The target was a TnsA endonuclease N-terminal domain-containing protein from Vibrio.

Target sequence: MHHVLSDLEFAVFLLLDHNPAVTDIREQFPLNRDDTLNISKEGQLWHPSQGGVNLVMSSDFLVNTASKTQPKFAIQAKYSKDLKDPRTIEKLEIERRYWQLKKIPWFLVTDREIDKTVVSNIEWLYG

Starting nanobody, numbered sequentially along the chain: DVQLVESGGGLVQPGGSLRLSCAASESIVGKNPMAWYRQGPGEQRELVAVIFIKGKLKYADSVKGRFTISRDNAKNMVYLLMSNLRPEDTAVYYCNRVFGTPWGQGTQVTVSS

In silico complex, binder last:
Amino acid sequence: MHHVLSDLEFAVFLLLDHNPAVTDIREQFPLNRDDTLNISKEGQLWHPSQGGVNLVMSSDFLVNTASKTQPKFAIQAKYSKDLKDPRTIEKLEIERRYWQLKKIPWFLVTDREIDKTVVSNIEWLYG
Amino acid sequence: DVQLVESGGGLVQPGGSLRLSCAASESIVGKNPMAWYRQGPGEQRELVAVIFIKGKLKYADSVKGRFTISRDNAKNMVYLLMSNLRPEDTAVYYCNRVFGTPWGQGTQVTVSS
């Protein structure tokens, strides 16, 4: 229930909030676990689990827009340094395939895509 | 430059309430995410509450459940209703756009036990 945003997620939310075409922003959108499990099995990817229980994966944002050509898209935000971890890439691949199956565009947004001024201002805001 | 005038601060007892107001010199409220910040003695300015353009509200954990940010876009005003005030809420309070400059003079809130 309670959502906690990283500095990068906060920056992405601000950019979406400023976009007049965006009509709704769902945060920490849960993915269908049966679908992510099937994707994991088919792709020989390790599904996230803890204590022997498969976890419900989520996307950072599911966004609705007024656009007829792109009414919905999903976003995952990751710091570029975290993309050096093969396990992170593996989980992102499950998420990529999930949205591909749903025919909804999915974007991976990193600190490299965000204006450095925006990221710096976020750090000042929390510091 | 946008001018920001904060008001409504004062001396209150613990458990008391205050309502802060922020008047902006230009039509920016509703077109920008707006925030209240505070700065205690010897501390850095910290974010307290945000009202986003689309109306989403976010609060610092330290004030959640006690403070309420609101706005009146037509009057170009932002408000902070503070309830159940504690001595640690003592600070100068500022409003601004998120990422905004310059700052107003702020309004002093003192919660005295």

Every structure and binding outcome described here was computed, and none was measured.

The first mutant carried P33N in the binder's CDR1, where the proline rested against target Leu14 and His18. It was a far poorer predicted binder than the starting design, which remained the reference. No reliable pose emerged. A polar amide may be a poor neighbor for the leucine.

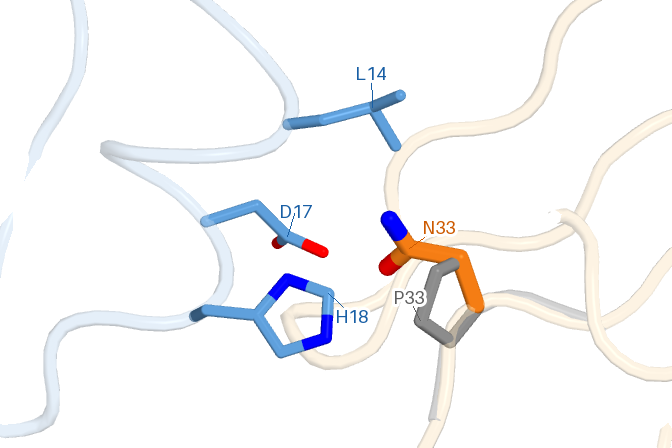
P33N overlaid on the earlier pose, with the old side chain in gray, the new one in orange and target Leu14, Asp17 and His18 in blue. These views use one predicted model apiece and draw its polar contacts as dashes; the text follows the consensus of the predictions, so the two can differ.

Next, I53R was paired with F99N. In CDR2, Ile53 lay against target Asp17 and His18 and hydrogen-bonded to Asp17 through its backbone, while Phe99 in CDR3 touched target Leu14, Asn121 and Ile122. The pair was strongly disfavored by the calculation. The complex could not be placed with confidence, and neither edit could be singled out.

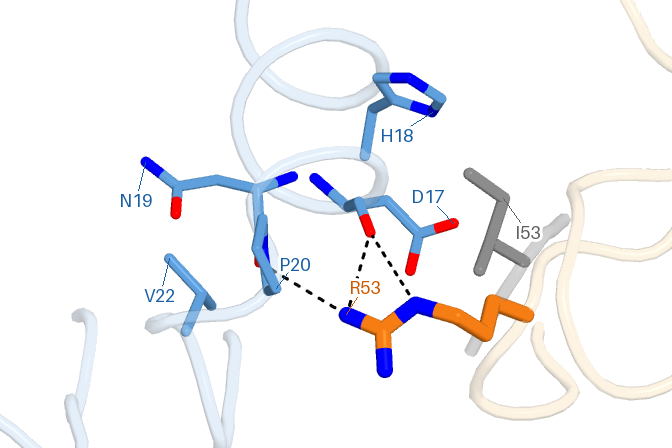
I53R near target Asp17, His18 and Asn19.

F52Y was then combined with F99Q. Phe52 in CDR2 sat among target Phe10, Phe13, Leu14 and Asp17, and Phe99 reached Leu14, Asn121 and Ile122. This mutant underperformed in silico. Tyr52 kept the same neighbors, but Gln99 only grazed target Asn121, and binder Lys58 lost touch with target Leu5. Either the added hydroxyl or the reduced packing could have been responsible.

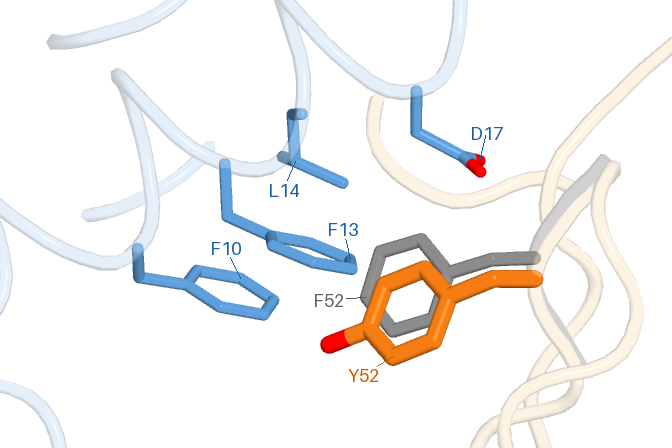
F52Y among target Phe10, Phe13, Leu14 and Asp17.

Another mutant joined F52Y to F99H, again replacing both phenylalanines that touched target Leu14. It was predicted to bind worse, and its pose was uncertain. Both positions kept a ring but became more polar, which may have suited the leucine less well.

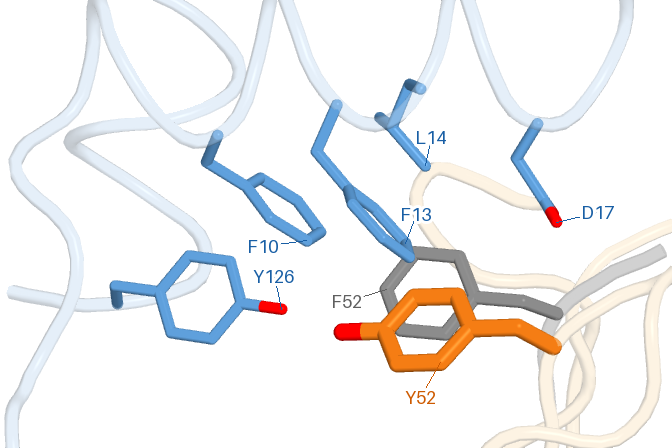
F52Y with target Phe10, Phe13, Leu14, Asp17 and Tyr126.

F52S, on its own, removed the ring lying against target Phe10, Phe13, Leu14 and Asp17. The edit was expected to hurt badly, and gave no dependable model of the complex. Serine was probably too small and polar to cover this largely hydrophobic stretch of helix.

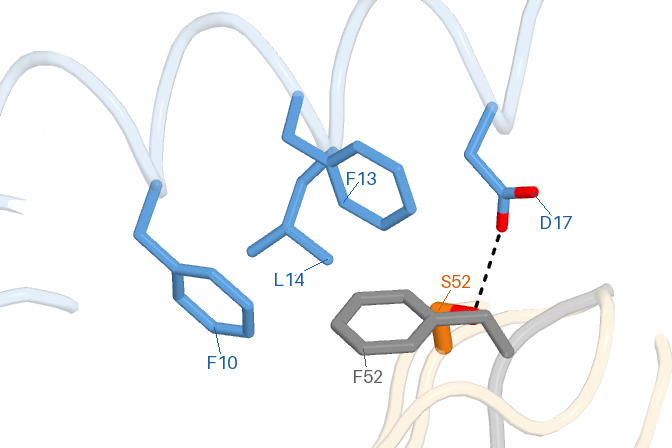
F52S beside target Phe10, Phe13, Leu14 and Asp17.

I53T changed the binder residue that leaned on target Asp17 and His18. It underperformed by a wide margin in silico, with no trustworthy pose. Threonine keeps the branched shape and could in principle make the same backbone hydrogen bond, so isoleucine's larger nonpolar surface probably mattered.

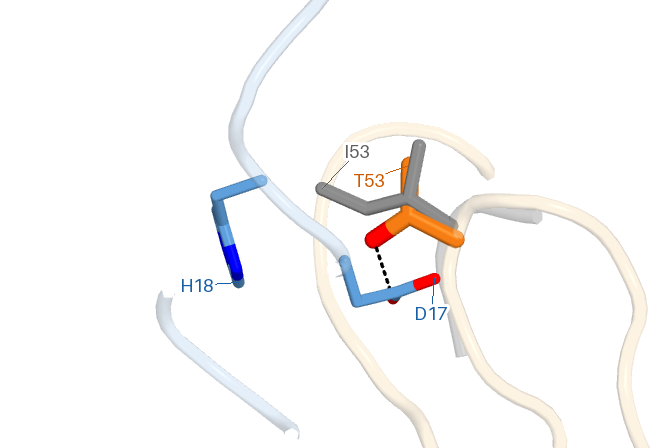
I53T next to target Asp17 and His18.

P33Y put a large aromatic group where the proline met target Leu14 and His18. The mutant was predicted to bind much worse, and no convincing arrangement of the two chains was found. Together with the asparagine result, this suggested little tolerance here for bulk or polarity.

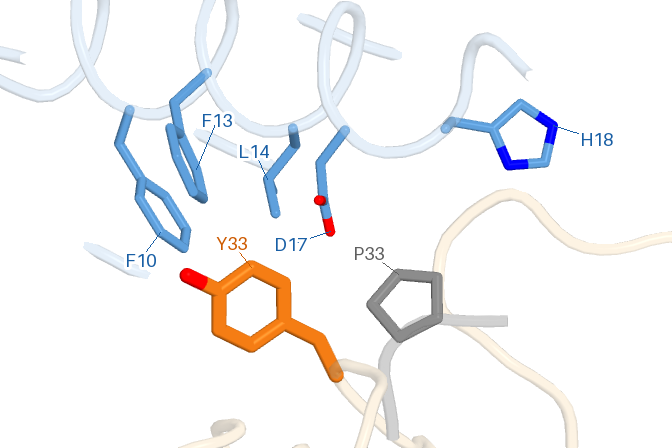
P33Y with target Phe10, Leu14, Asp17 and His18.

K58R replaced a CDR2 lysine that touched target Leu5 and formed a salt bridge with target Glu27. The calculation disfavored it. The binder shifted, and Arg58 held no consistent contact with the target. Keeping the positive charge was apparently not enough to preserve the lysine's interactions.

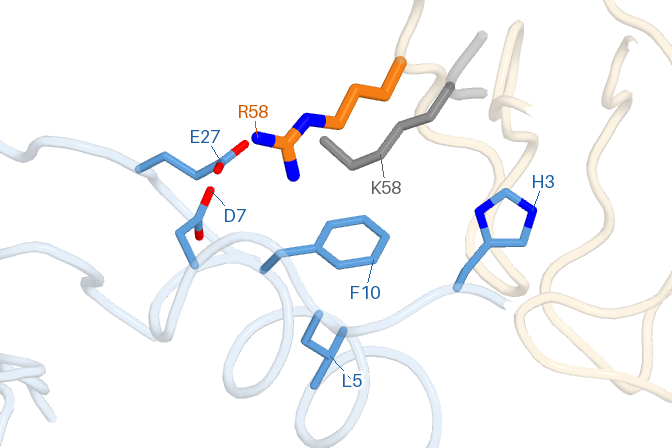
K58R near target Leu5, Phe10 and Glu27.

V98F enlarged a CDR3 valine that rested on target Leu14. The result was a poorer predicted binder, without a well-defined pose. The ring may have been too large for the space, although no reliable contacts were available to confirm this.

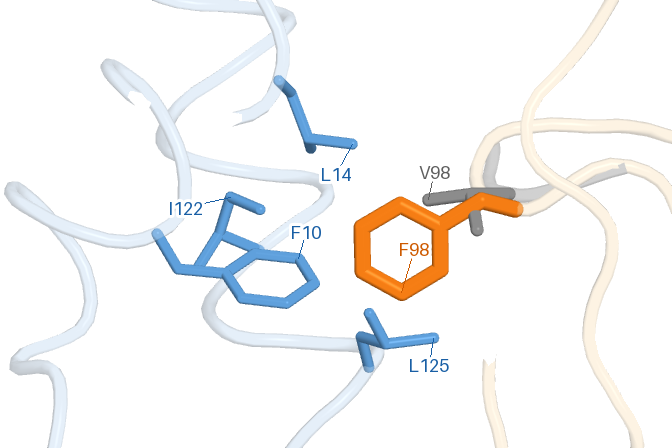
V98F overlaid on the earlier pose, with target Phe10, Leu14, Ile122 and Leu125.

I53R was tried with F99D, altering the isoleucine beside target Asp17 and His18 and the phenylalanine beside target Leu14, Asn121 and Ile122. The combination was expected to hurt greatly, and its placement was unreliable. Both edits put charge where nonpolar side chains had been. Arg53 was common to this and the earlier pairing, which made it a suspect, but it was never tested alone.

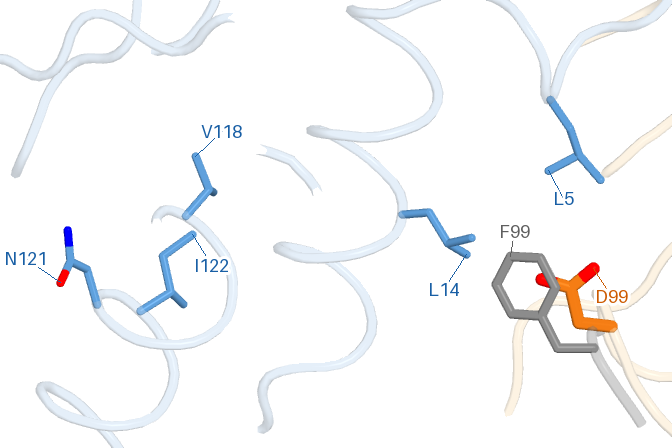
F99D near target Leu14, Asn121 and Ile122.

K58I and F99V together replaced the lysine contacting target Leu5 and Glu27 and the ring contacting target Leu14, Asn121 and Ile122. Predicted binding was essentially unchanged, and the starting design stayed the reference. Ile58 settled against target Phe10, Val99 brushed Leu14 and Asn121, and binder Lys56 added packing to its salt bridge with target Glu27. The new contacts may have offset the lost ones.

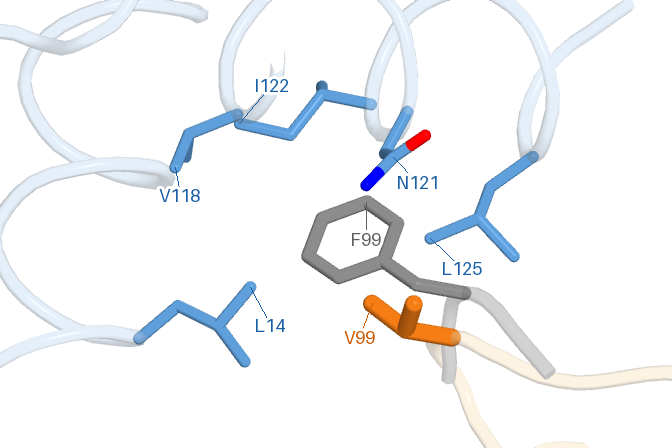
F99V with target Leu14, Asn121 and Ile122.

K58W with F99N changed the same two sites, taking away Lys58 from target Leu5 and Glu27, and Phe99 from target Leu14, Asn121 and Ile122. This mutant outperformed the reference in silico and took its place, so both edits were carried forward. Trp58 had no stable target contact, Asn99 only skimmed Leu14, and binder Lys56 again packed against Glu27. These contacts did not explain the gain, which could not be assigned to either edit.

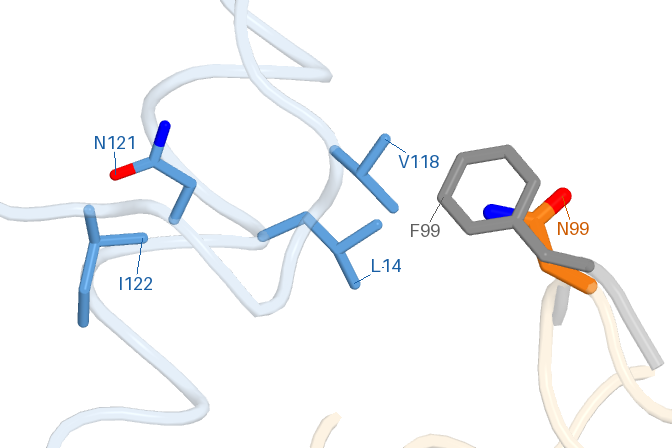
F99N with target Leu14, Val118, Asn121 and Ile122.

On this background, F52H swapped the ring among target Phe10, Phe13, Leu14 and Asp17 for an imidazole. It was a much poorer predicted binder, and no credible pose was obtained. Aromatic character alone seemed insufficient, perhaps because histidine is smaller and more polar than phenylalanine.

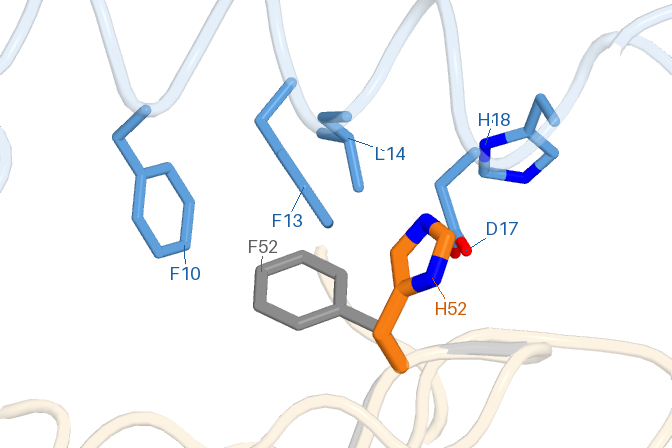
F52H overlaid on the earlier pose, with target Phe10, Phe13, Leu14 and Asp17.

P33A trimmed the proline that sat against target Leu14 and His18 to a methyl group. The edit was favored by the calculation, and the mutant became the reference. Ala33 made only faint contact with target Leu14 and Asp17, so extra packing was an unlikely cause. A small nonpolar residue may have eased crowding or let the loop relax, consistent with the poor showing of the larger asparagine and tyrosine.

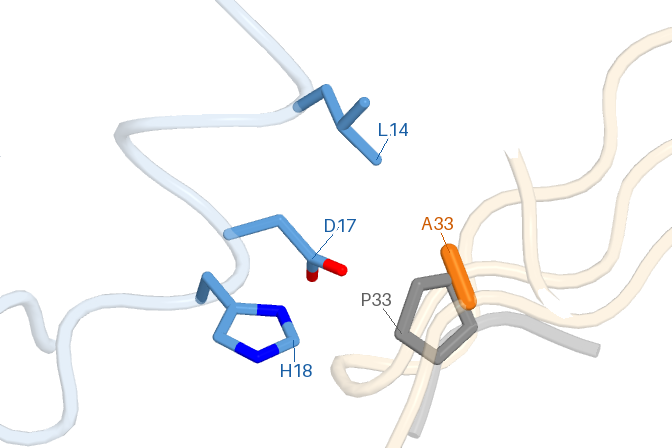
P33A beside target Leu14, Asp17 and His18.

F52R introduced a positive charge in place of the ring touching target Phe10, Phe13, Leu14 and Asp17. It was predicted to bind far worse, and the binder could not be positioned reliably. Any attraction to Asp17 probably failed to repay the cost of placing a charge among the hydrophobic residues.

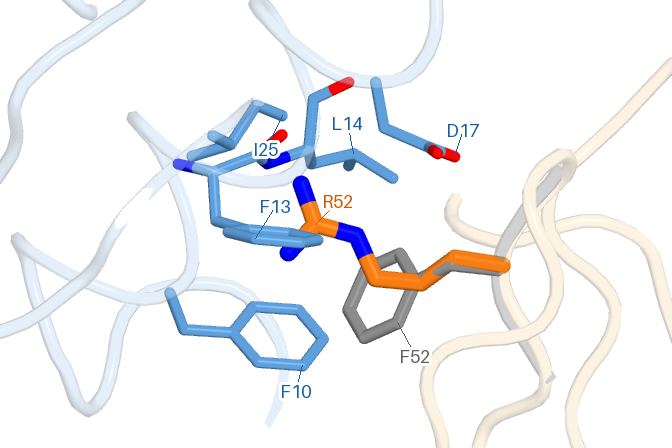
F52R overlaid on the earlier pose, with target Phe10, Phe13, Leu14 and Asp17.

F52W was combined with K56T. Phe52 contacted target Phe10, Phe13, Leu14 and Asp17, while Lys56 in CDR2 lay against target Phe13 and Glu27 and formed a salt bridge with the latter. The mutant underperformed heavily in silico and had no dependable pose. An oversized ring, the missing charge or both could have accounted for this.

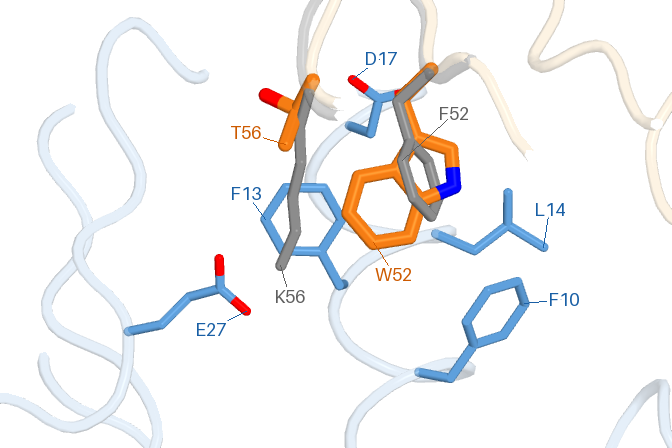
F52W and K56T overlaid on the earlier pose, with target Phe10, Phe13, Leu14, Asp17 and Glu27.

F52T placed a short, branched side chain where the ring met target Phe10, Phe13, Leu14 and Asp17. It was expected to hurt. The binder moved, and Thr52 kept all those neighbors except Leu14. Binder Ile53 lost target His18. Binder Lys54 gained a salt bridge with target Asp17, but gave up its packing there and its hydrogen bond to the backbone of target Asn19. The phenyl ring therefore seemed to help seat the rest of CDR2.

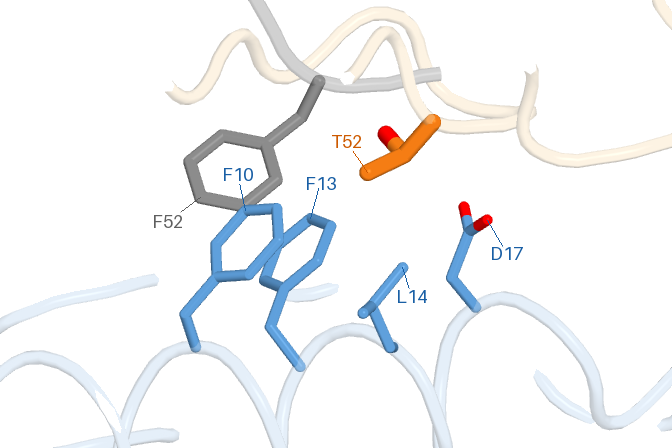
F52T among target Phe10, Phe13, Leu14 and Asp17.

V50F and N99M enlarged a CDR2 valine resting on target Phe10 and the asparagine that skimmed target Leu14. The calculation strongly disfavored the pair. In an altered pose, Phe50 touched target Phe10 and Leu14, and Met99 reached target Asn121 and Ile122, while framework Leu47 of the binder left Phe10. The added bulk may have displaced the binder despite the new contacts, though the two edits could not be separated.

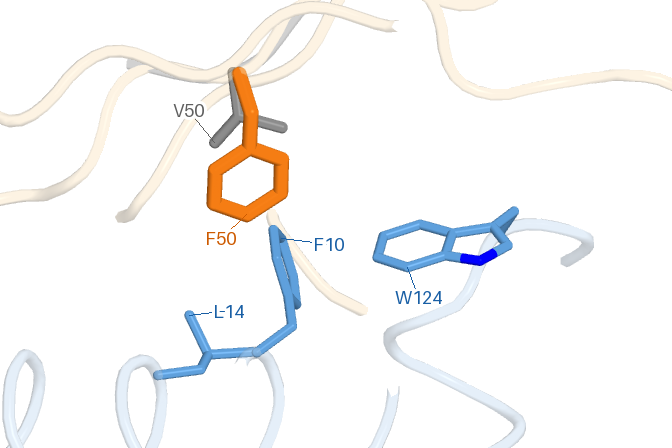
V50F, with the old binder overlaid on the new pose, near target Phe10, Leu14 and Trp124.

F52Y was also tested alone, adding a hydroxyl to the ring among target Phe10, Phe13, Leu14 and Asp17. This was a far poorer predicted binder than the reference, with no settled pose. The site appeared not to welcome even one extra polar group, so the tyrosine may also have contributed to the earlier paired results.

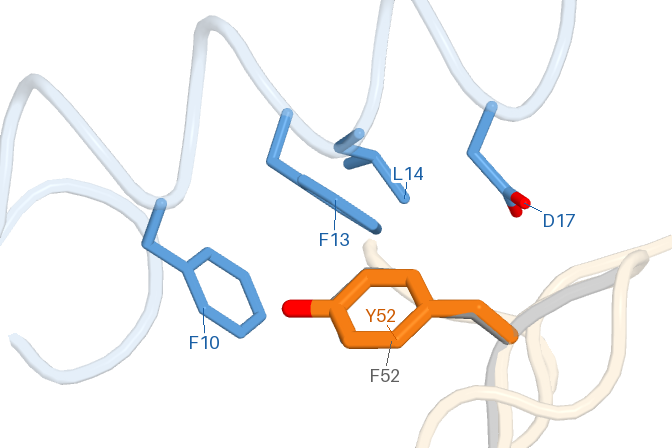
F52Y overlaid on the earlier pose, with target Phe10, Phe13, Leu14 and Asp17.

The best design overall carried P33A, K58W and F99N. It was predicted to bind far better than the starting nanobody, although its modelled interface was only moderately confident.

Final sequence: DVQLVESGGGLVQPGGSLRLSCAASESIVGKNAMAWYRQGPGEQRELVAVIFIKGKLWYADSVKGRFTISRDNAKNMVYLLMSNLRPEDTAVYYCNRVNGTPWGQGTQVTVSS

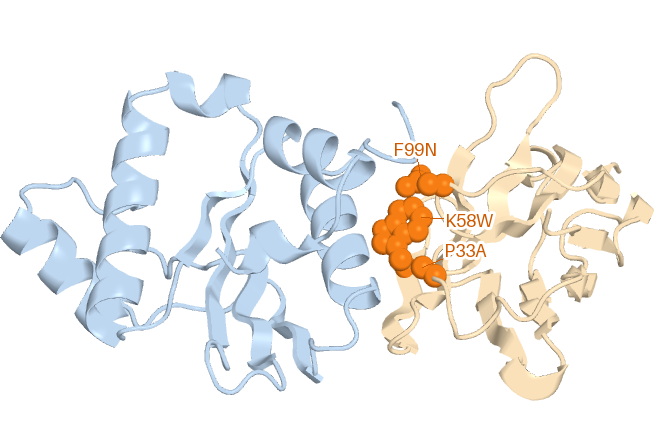
The final complex, with the target in pale blue, the binder in pale orange and the changed side chains as orange spheres.

The predictions favored a binder that covered the helical target surface of Phe10, Phe13, Leu14, Asp17 and His18, chiefly with CDR2. Binder position 52 called for phenylalanine, since every replacement tested alone was predicted to bind worse. Position 53 favored nonpolar isoleucine against target Asp17 and His18, with its backbone hydrogen-bonded to Asp17. Binder Lys54, never varied, hydrogen-bonded to the backbone of target Asp17 and Asn19, and binder Lys56 supplied the salt bridge to target Glu27.

Around this core, hydrophobic binder residues Leu47, Val50, Trp58 and Val98 gathered on target Phe10 in the final model, with Val98 also touching Leu14. Position 33 favored a small alanine. Lysine at 58 and phenylalanine at 99 were dispensable, at least when replaced together. The predictions argued against polar or charged side chains at 52 and 53, asparagine or tyrosine at 33, arginine at 58 and a bulky ring at 98. On the weaker evidence of paired edits, they also discouraged enlarging Val50 or removing the charge of Lys56.